Interviewer: The target is a DUF3558 domain-containing protein from Nocardia, possibly a single domain of it. What is the site like?

Designer: It is a set of strands bordered by loops and a little helix, mixing hydrophobic and charged side chains. All structures and outcomes here are predictions from a modelled interface, not measurements.

Interviewer: The target sequence is: MRTADFVRAMLATAAATALVTGCTSGTEESTTGTAAPTTAGLIEVFNPCTGLPDRVLTEVGLNPATKTIVTDAPEAESSWRVCGWRTPDDLIRVDILSTSHTLDEARSNENLVQKVETTVGSRPALRSYDKSETDGRSCYISMGAEQGMFEIGASWFEEDGWTRDICELSSEFAAALDPHLPK

The starting minibinder, 66 residues long, is: MSPIEKIMEILDKGEESDEEKTAQIEKILGKPDPNLKEYKKNKKQDKKVVKKEYRKILSFELAGLQ

Co-folded model of the target and the binder:
């Protein structure tokens, strides 16, 4: 299954719901926590795959040559644009998830566990683990933004030699990236 | 003679075994680049993380069906 097909399927479902003659779907005023996907092209999300110059990536401790596109959906209406890079020593991978989904949606997402409210710069933020990885391998910092939110995920790349708390690492990357992300 | 030209000459020899040709090429080039082995391992690990991120994306898209 290809990444672009998966993303387009999700977007098509949301867009079709918004445009169907059941205009009740297109008039949805769903409140937080029950909102249908709101990605029908109303808000353009920042693209970390193209919007972070190599000098910025190097400055924050990432190797630009290791870029891996998760999805950037350049020709589609997308609520997600996501890229990742490794540190130069290949010990850590950092993913930047740019989305129109909100921090409140992260607060209610049952796949995120051990959630702690925090801040990054002036942004409200949430520290969490993915419930499939609670062994200290990865940690997410979700950061409020005008578009919705950014998530910074740091993961240990090796199977052992984990010398620091991964949430401390993720928080450091989030703080370093914060000035280079849209408000 | 460039290393590439030497390797092409070794490969054109019809009488030597594959083992003899490999040994001669390794002498010219050295052993396989350890960075290539690490590169392949790292690409496999990147794919595991990419799949995890897709599950995360999907978890947000499906939350509206709760």
């Amino acid at each position: 299954m290809r990444t672009a097909d998966f993303v387009r399927a999700m977007l098509a479902t949301a867009a079709a719901t918004a445009l169907v003659t059941g205009c009740t779907s297109g008039t949805e005023e769903s409140t937080t926590g029950t909102a249908a996907p709101t990605t029908a092209g109303l808000i353009e999300v920042f693209n970390p795959c193209t919007g972070l110059p190599d000098r910025v990536l190097t400055e924050v401790g990432l190797n630009p040559a290791t870029k891996t596109i998760v999805t950037d959906a350049p020709e589609a209406e997308s609520s997600w644009r996501v890229c990742g890079w490794r540190t130069p020593d290949d010990l850590i991978r950092v993913d930047i998830l740019s989305t129109s989904h909100t921090l409140d949606e992260a607060r209610s997402n049952e796949n995120l566990v051990q959630k702690v409210e925090t801040t990054v710069g002036s942004r409200p933020a949430l520290r969490s683990y993915d419930k499939s990885e609670t062994d200290g391998r990865s940690c997410y910092i979700s950061m409020g933004a005008e578009q919705g939110m950014f998530e910074i995920g740091a993961s240990w790349f090796e199977e052992d030699g984990w010398t620091r708390d991964i949430c401390e690492l993720s928080s450091e990357f989030a703080a370093a990236l914060d000035p280079h992300l849209p408000k | 003679m460039s290393p590439i030209e030497k390797i092409m000459e070794i490969l054109d020899k019809g009488e030597e075994s594959d083992e003899e040709k490999t040994a001669q090429i390794e002498k010219i080039l050295g052993k396989p680049d350890p960075n290539l082995k690490e590169y392949k391992k790292n690409k496999k690990q990147d794919k595991k993380v990419v799949k995890k991120e897709y599950r995360k994306i999907l978890s947000f898209e499906l939350a509206g069906l709760q």

What does the binder change Q45I do?

Designer: Gln45, in helix 3, rests against target Phe157. The mutant scores below the starting design, which remains the incumbent. Isoleucine reaches target Phe157 and Glu158, but the binder shifts, losing its Lys41 salt bridge to target Glu158 and its Asn42 hydrogen bond to target Asp90. Those losses probably outweigh the added packing.

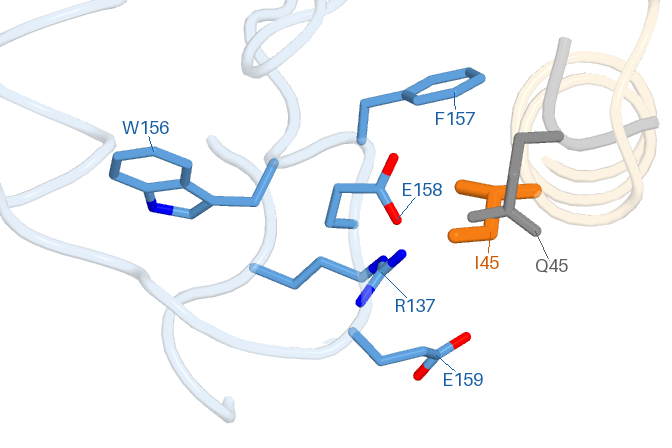
Q45I is shown with the old side chain gray, the new one orange, and target residues, including Phe157 and Glu158, blue. Dashes in these pictures mark polar contacts in a single prediction; the text counts only contacts that most of the models share.

Interviewer: What about N42Y?

Designer: Asn42, also in helix 3, touches target Arg86 and Phe157 and hydrogen-bonds to Asp90. Predicted affinity rises, and the change is kept. In a shifted pose, tyrosine lies against target Thr68 and bonds to the Ile69 backbone. Its long, hydroxyl-tipped ring may suit that strand by offering both packing and a polar partner.

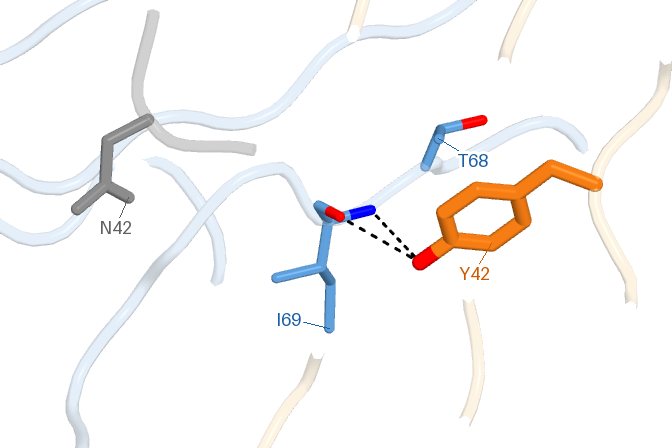
N42Y is shown by target Thr68 and Ile69, with the old binder laid onto the new pose.

Interviewer: And its neighbor, K43R?

Designer: Lys43 now touches target Phe157 and the similarly charged Arg86. The mutant is far inferior by the score. It has no reliable placement, so contacts cannot explain the result.

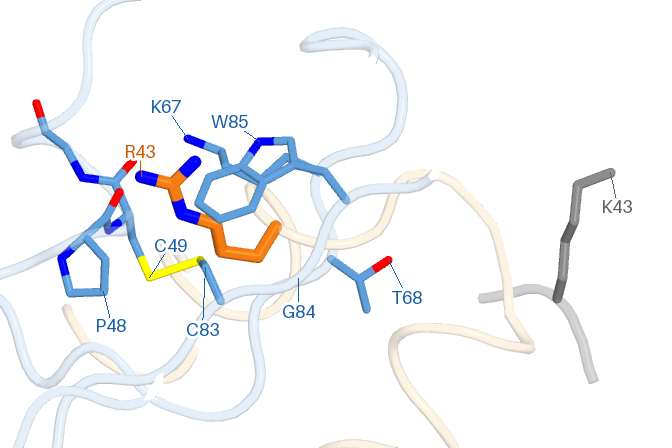
K43R is overlaid on the earlier pose, near target Lys67, Thr68 and Trp85.

Interviewer: How does Y54S fare?

Designer: Tyr54, in helix 4, covers target Val70 and hydrogen-bonds to its backbone. Predicted affinity falls sharply. Serine only grazes Val70, and the pose shifts, moving binder Tyr42 from target Thr68 to Arg86 and Phe157. Serine is probably too short to replace either the ring or its distant hydroxyl.

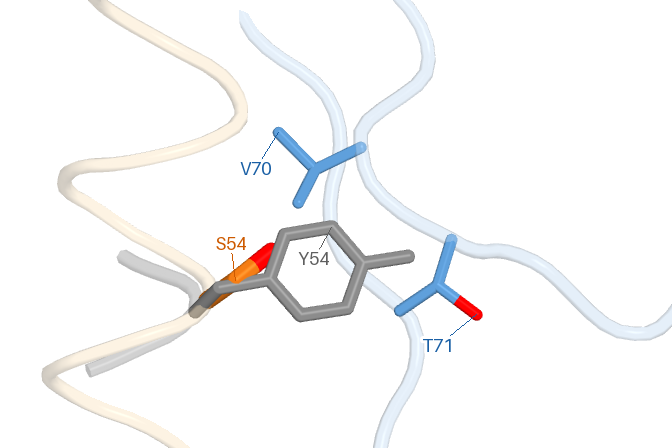
Y54S is shown beside target Val70 and Thr71.

Interviewer: What happens with L29K?

Designer: Leu29, in helix 2, has no lasting contact with the target. The mutant scores above the incumbent and replaces it. Lysine has no steady partner either, but the pose moves: binder Glu38 gains target Thr71 and the Asp72 backbone, while binder Tyr42 leaves target Thr68 and binder Lys43 disengages. The benefit appears indirect, and its cause is unclear.

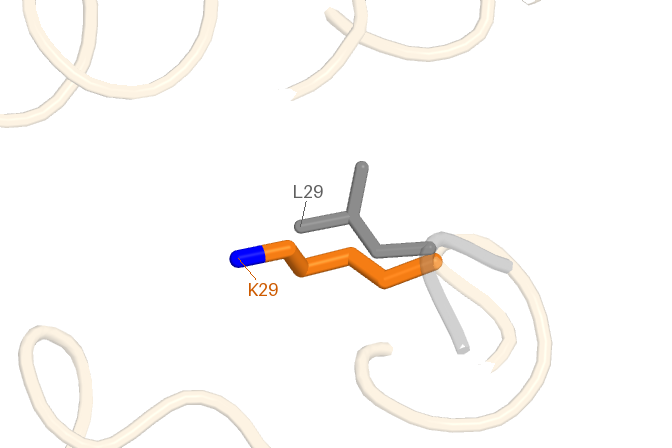
L29K is shown with the old binder laid onto the new pose and no target residue close enough to draw.

Interviewer: What does K43R do in this background?

Designer: Lys43 now lacks a steady target partner. The change is predicted to destabilize the complex greatly. Again no dependable pose emerges, leaving it unexplained why arginine fares poorly in both backgrounds.

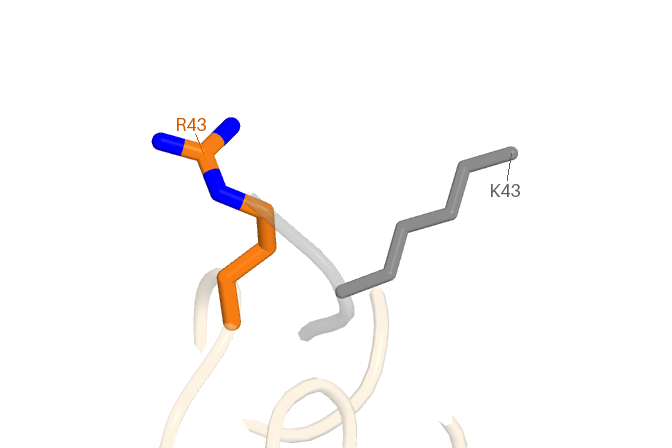
K43R is overlaid on the earlier pose, with no target residue within drawing range.

Interviewer: And Q45F?

Designer: In the current pose, Gln45 meets target Thr68 and hydrogen-bonds to the Ile69 backbone. Predicted affinity decreases. Phenylalanine finds no stable contact, although binder Asn35 gains bonds to target Thr71 and Ser78. The likely cost is the amide, since a hydrocarbon ring cannot make the same backbone bond.

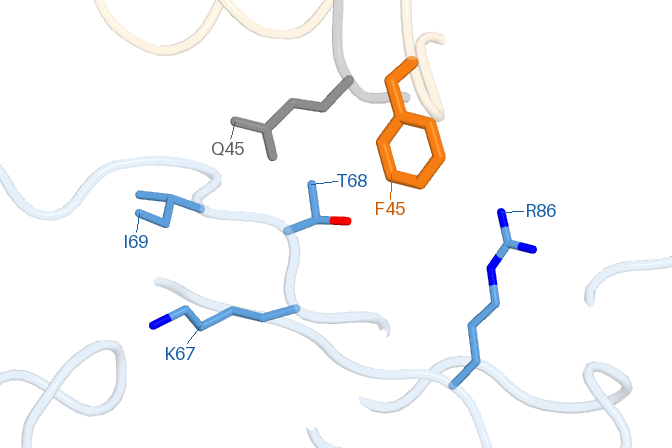
Q45F is shown with target Lys67, Thr68, Ile69 and Arg86.

Interviewer: What comes of E38N?

Designer: Glu38, in helix 3, lies against target Thr71 and Ala73 and bonds to the backbones of Asp72 and Ala73, despite Asp72's matching charge. The mutant is inferior by the score. Asparagine keeps none of these contacts, and binder Tyr42 loses target Ile69 and Asp72. The shorter side chain probably cannot reach the loop backbone.

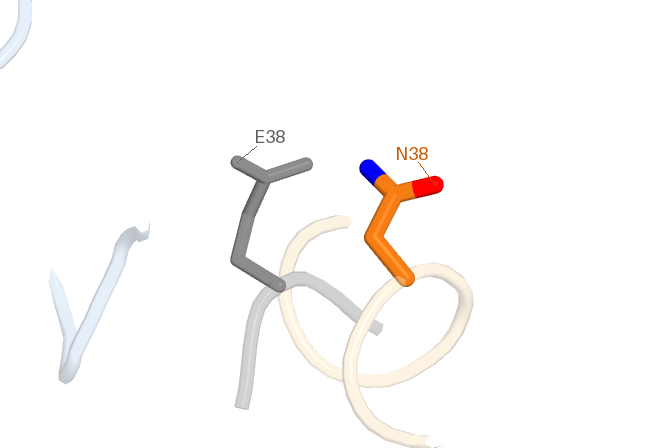
E38N is shown with the old binder laid onto the new pose and no target residue near enough to draw.

Interviewer: How about V50A?

Designer: Val50, in helix 4, sits against target Val70. Predicted affinity increases, so alanine is carried forward. It makes no persistent target contact, and nothing is gained elsewhere. Removing a branched side chain might ease crowding, though the contacts do not establish that.

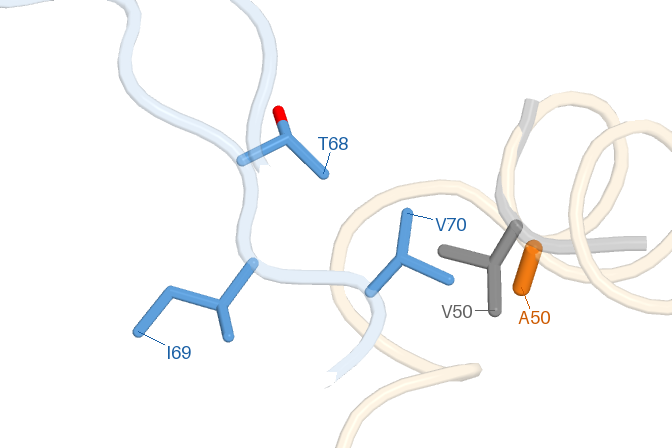
V50A is shown beside target Thr68, Ile69 and Val70.

Interviewer: What does I57L do?

Designer: Ile57, further along helix 4, leans on target Trp80. The mutant scores far below the incumbent. Leucine still touches Trp80, but binder Glu38 loses its backbone bonds and binder Tyr42 leaves target Ile69. Moving the side chain's branch point may alter how the whole binder sits.

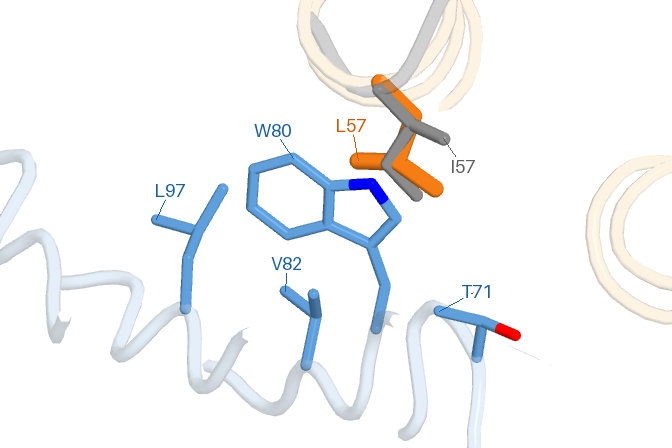
I57L is shown among target Thr71, Trp80, Val82 and Leu97.

Interviewer: And Q45K?

Designer: Gln45 still holds target Thr68 and the Ile69 backbone. Predicted affinity falls steeply. Lysine settles on no partner, and binder Glu38 loses its bonds to the target loop. As with phenylalanine, losing the amide's backbone bond may loosen helix 3.

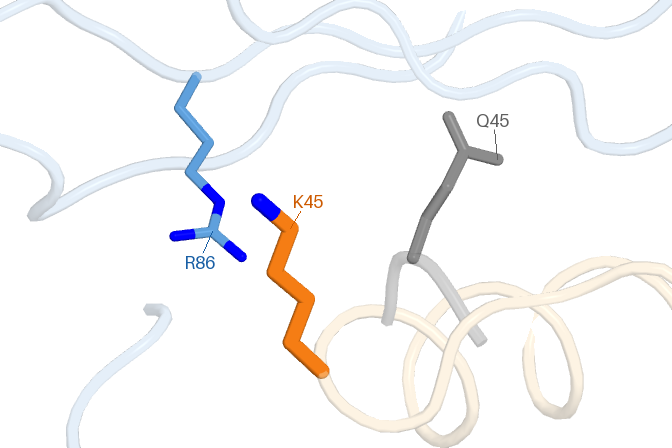
Q45K is shown near target Arg86, with the old binder laid onto the new pose.

Interviewer: What happens with R55Q?

Designer: Arg55, in helix 4, forms a salt bridge with target Asp130 and touches Ser132. This change is predicted to destabilize the complex. Glutamine only brushes Ser132 and, being neutral, cannot form the bridge, which probably explains the loss.

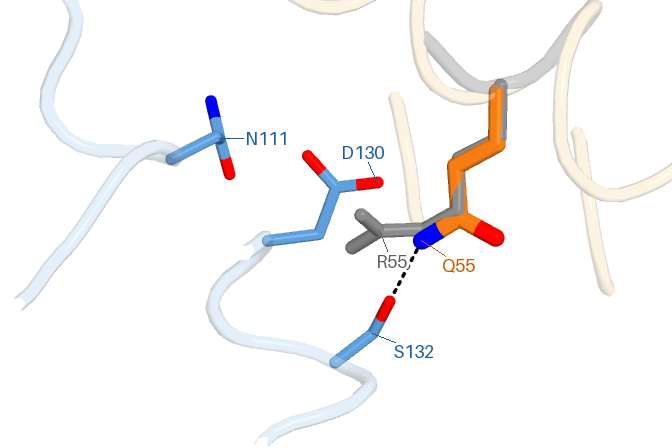
R55Q is shown with target Asn111, Asp130 and Ser132.

Interviewer: And R55N, at the same position?

Designer: The incumbent's Arg55 still engages target Asp130 and Ser132. By the score, this mutant is far inferior. Asparagine holds neither, and although binder Lys56 picks up Asp130, helix 3 contacts also rearrange. Together, the two substitutions suggest that both charge and reach matter here.

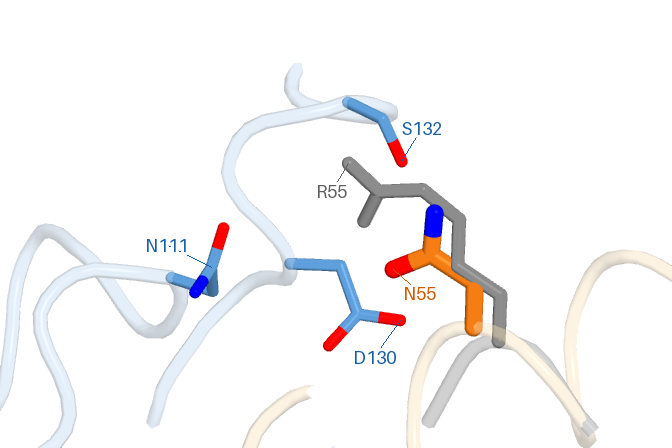
R55N is shown beside target Asn111, Asp130 and Ser132.

Interviewer: How does E61R fare?

Designer: Glu61, late in helix 4, hydrogen-bonds to target Trp80. Predicted affinity decreases greatly. There is no trustworthy pose to inspect, but one possible reason is that glutamate can accept a hydrogen bond from the indole NH, whereas arginine's side chain cannot.

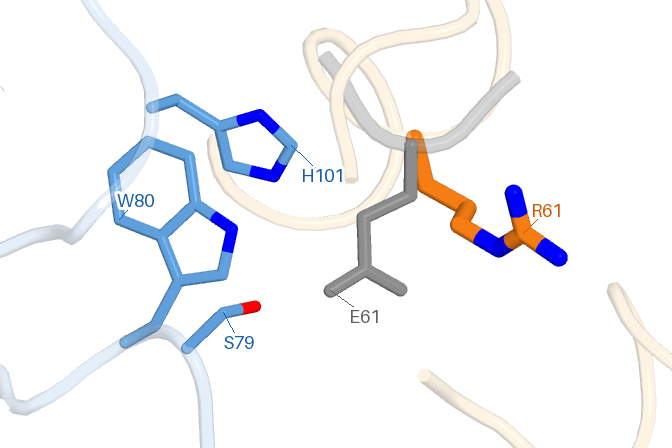
E61R is overlaid on the earlier pose, by target Ser79, Trp80 and His101.

Interviewer: What about K56R?

Designer: Lys56, in helix 4, runs along target Leu97 and Tyr140 and forms a salt bridge with Glu151. The mutant scores far below the incumbent. Arginine bridges both target Asp130 and Glu151 and trades Leu97 for Leu112, while binder Arg55 loses target Asp130 and Ser132. The two arginines may compete for one acidic partner, a cost that new bonds from binder Asp33 to target Ser78 and Ser79 apparently do not offset.

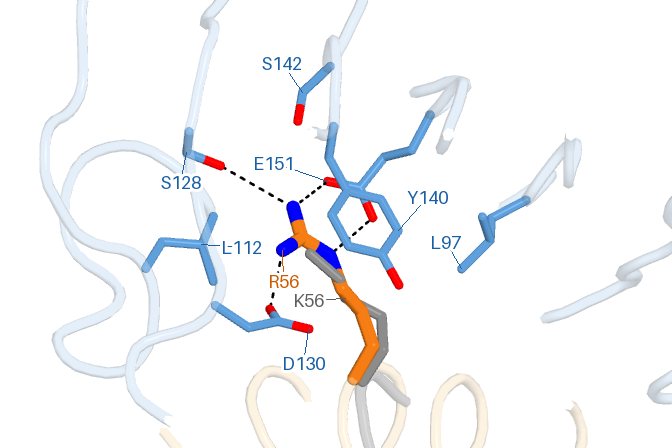
K56R is shown among target Leu97, Leu112, Asp130, Tyr140 and Glu151.

Interviewer: Which design is best overall?

Designer: L29K+N42Y+V50A, which scores far above the start and has a confidently predicted interface. Its sequence is: MSPIEKIMEILDKGEESDEEKTAQIEKIKGKPDPNLKEYKKYKKQDKKVAKKEYRKILSFELAGLQ

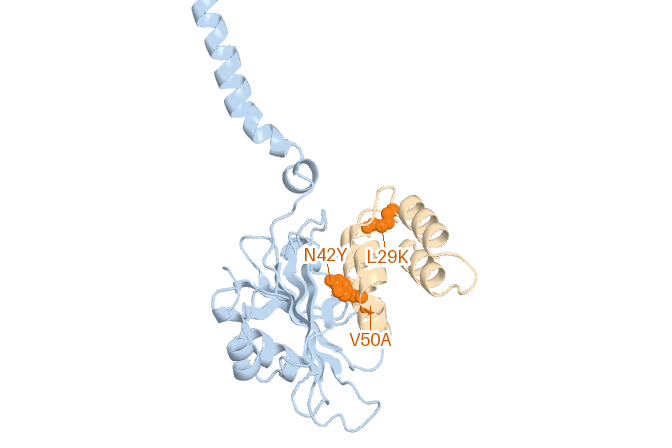
The final complex is shown with the target pale blue, the binder pale orange, and the L29K+N42Y+V50A side chains as orange spheres.

Interviewer: What does this target want from a binder?

Designer: On binder helix 3, the predictions favor long hydrogen-bonding side chains: Glu38, Tyr42 and Gln45, following the target from Thr68 to Ala73.

On helix 4, they favor Arg55 for target Asp130, Lys56 for target Glu151, and both a branched Ile57 and a hydrogen-bond acceptor, Glu61, for target Trp80. Binder Phe60 nestles among target Trp80, His101 and Met149, while binder Lys52, Glu53 and Ser59 add hydrogen bonds, though no mutant tests these residues. Elsewhere on the binder, the predictions prefer a small Ala50 and Lys29 outside the interface. They also prefer Tyr54 to serine, although its contact does not persist in the final model.

They disfavor shortening Glu38 or Arg55 to neutral amides, putting hydrophobic or positive residues at 45, and reversing the charge at 61. Even conservative changes deserve caution, since K43R, K56R and I57L all sharply lower predicted affinity.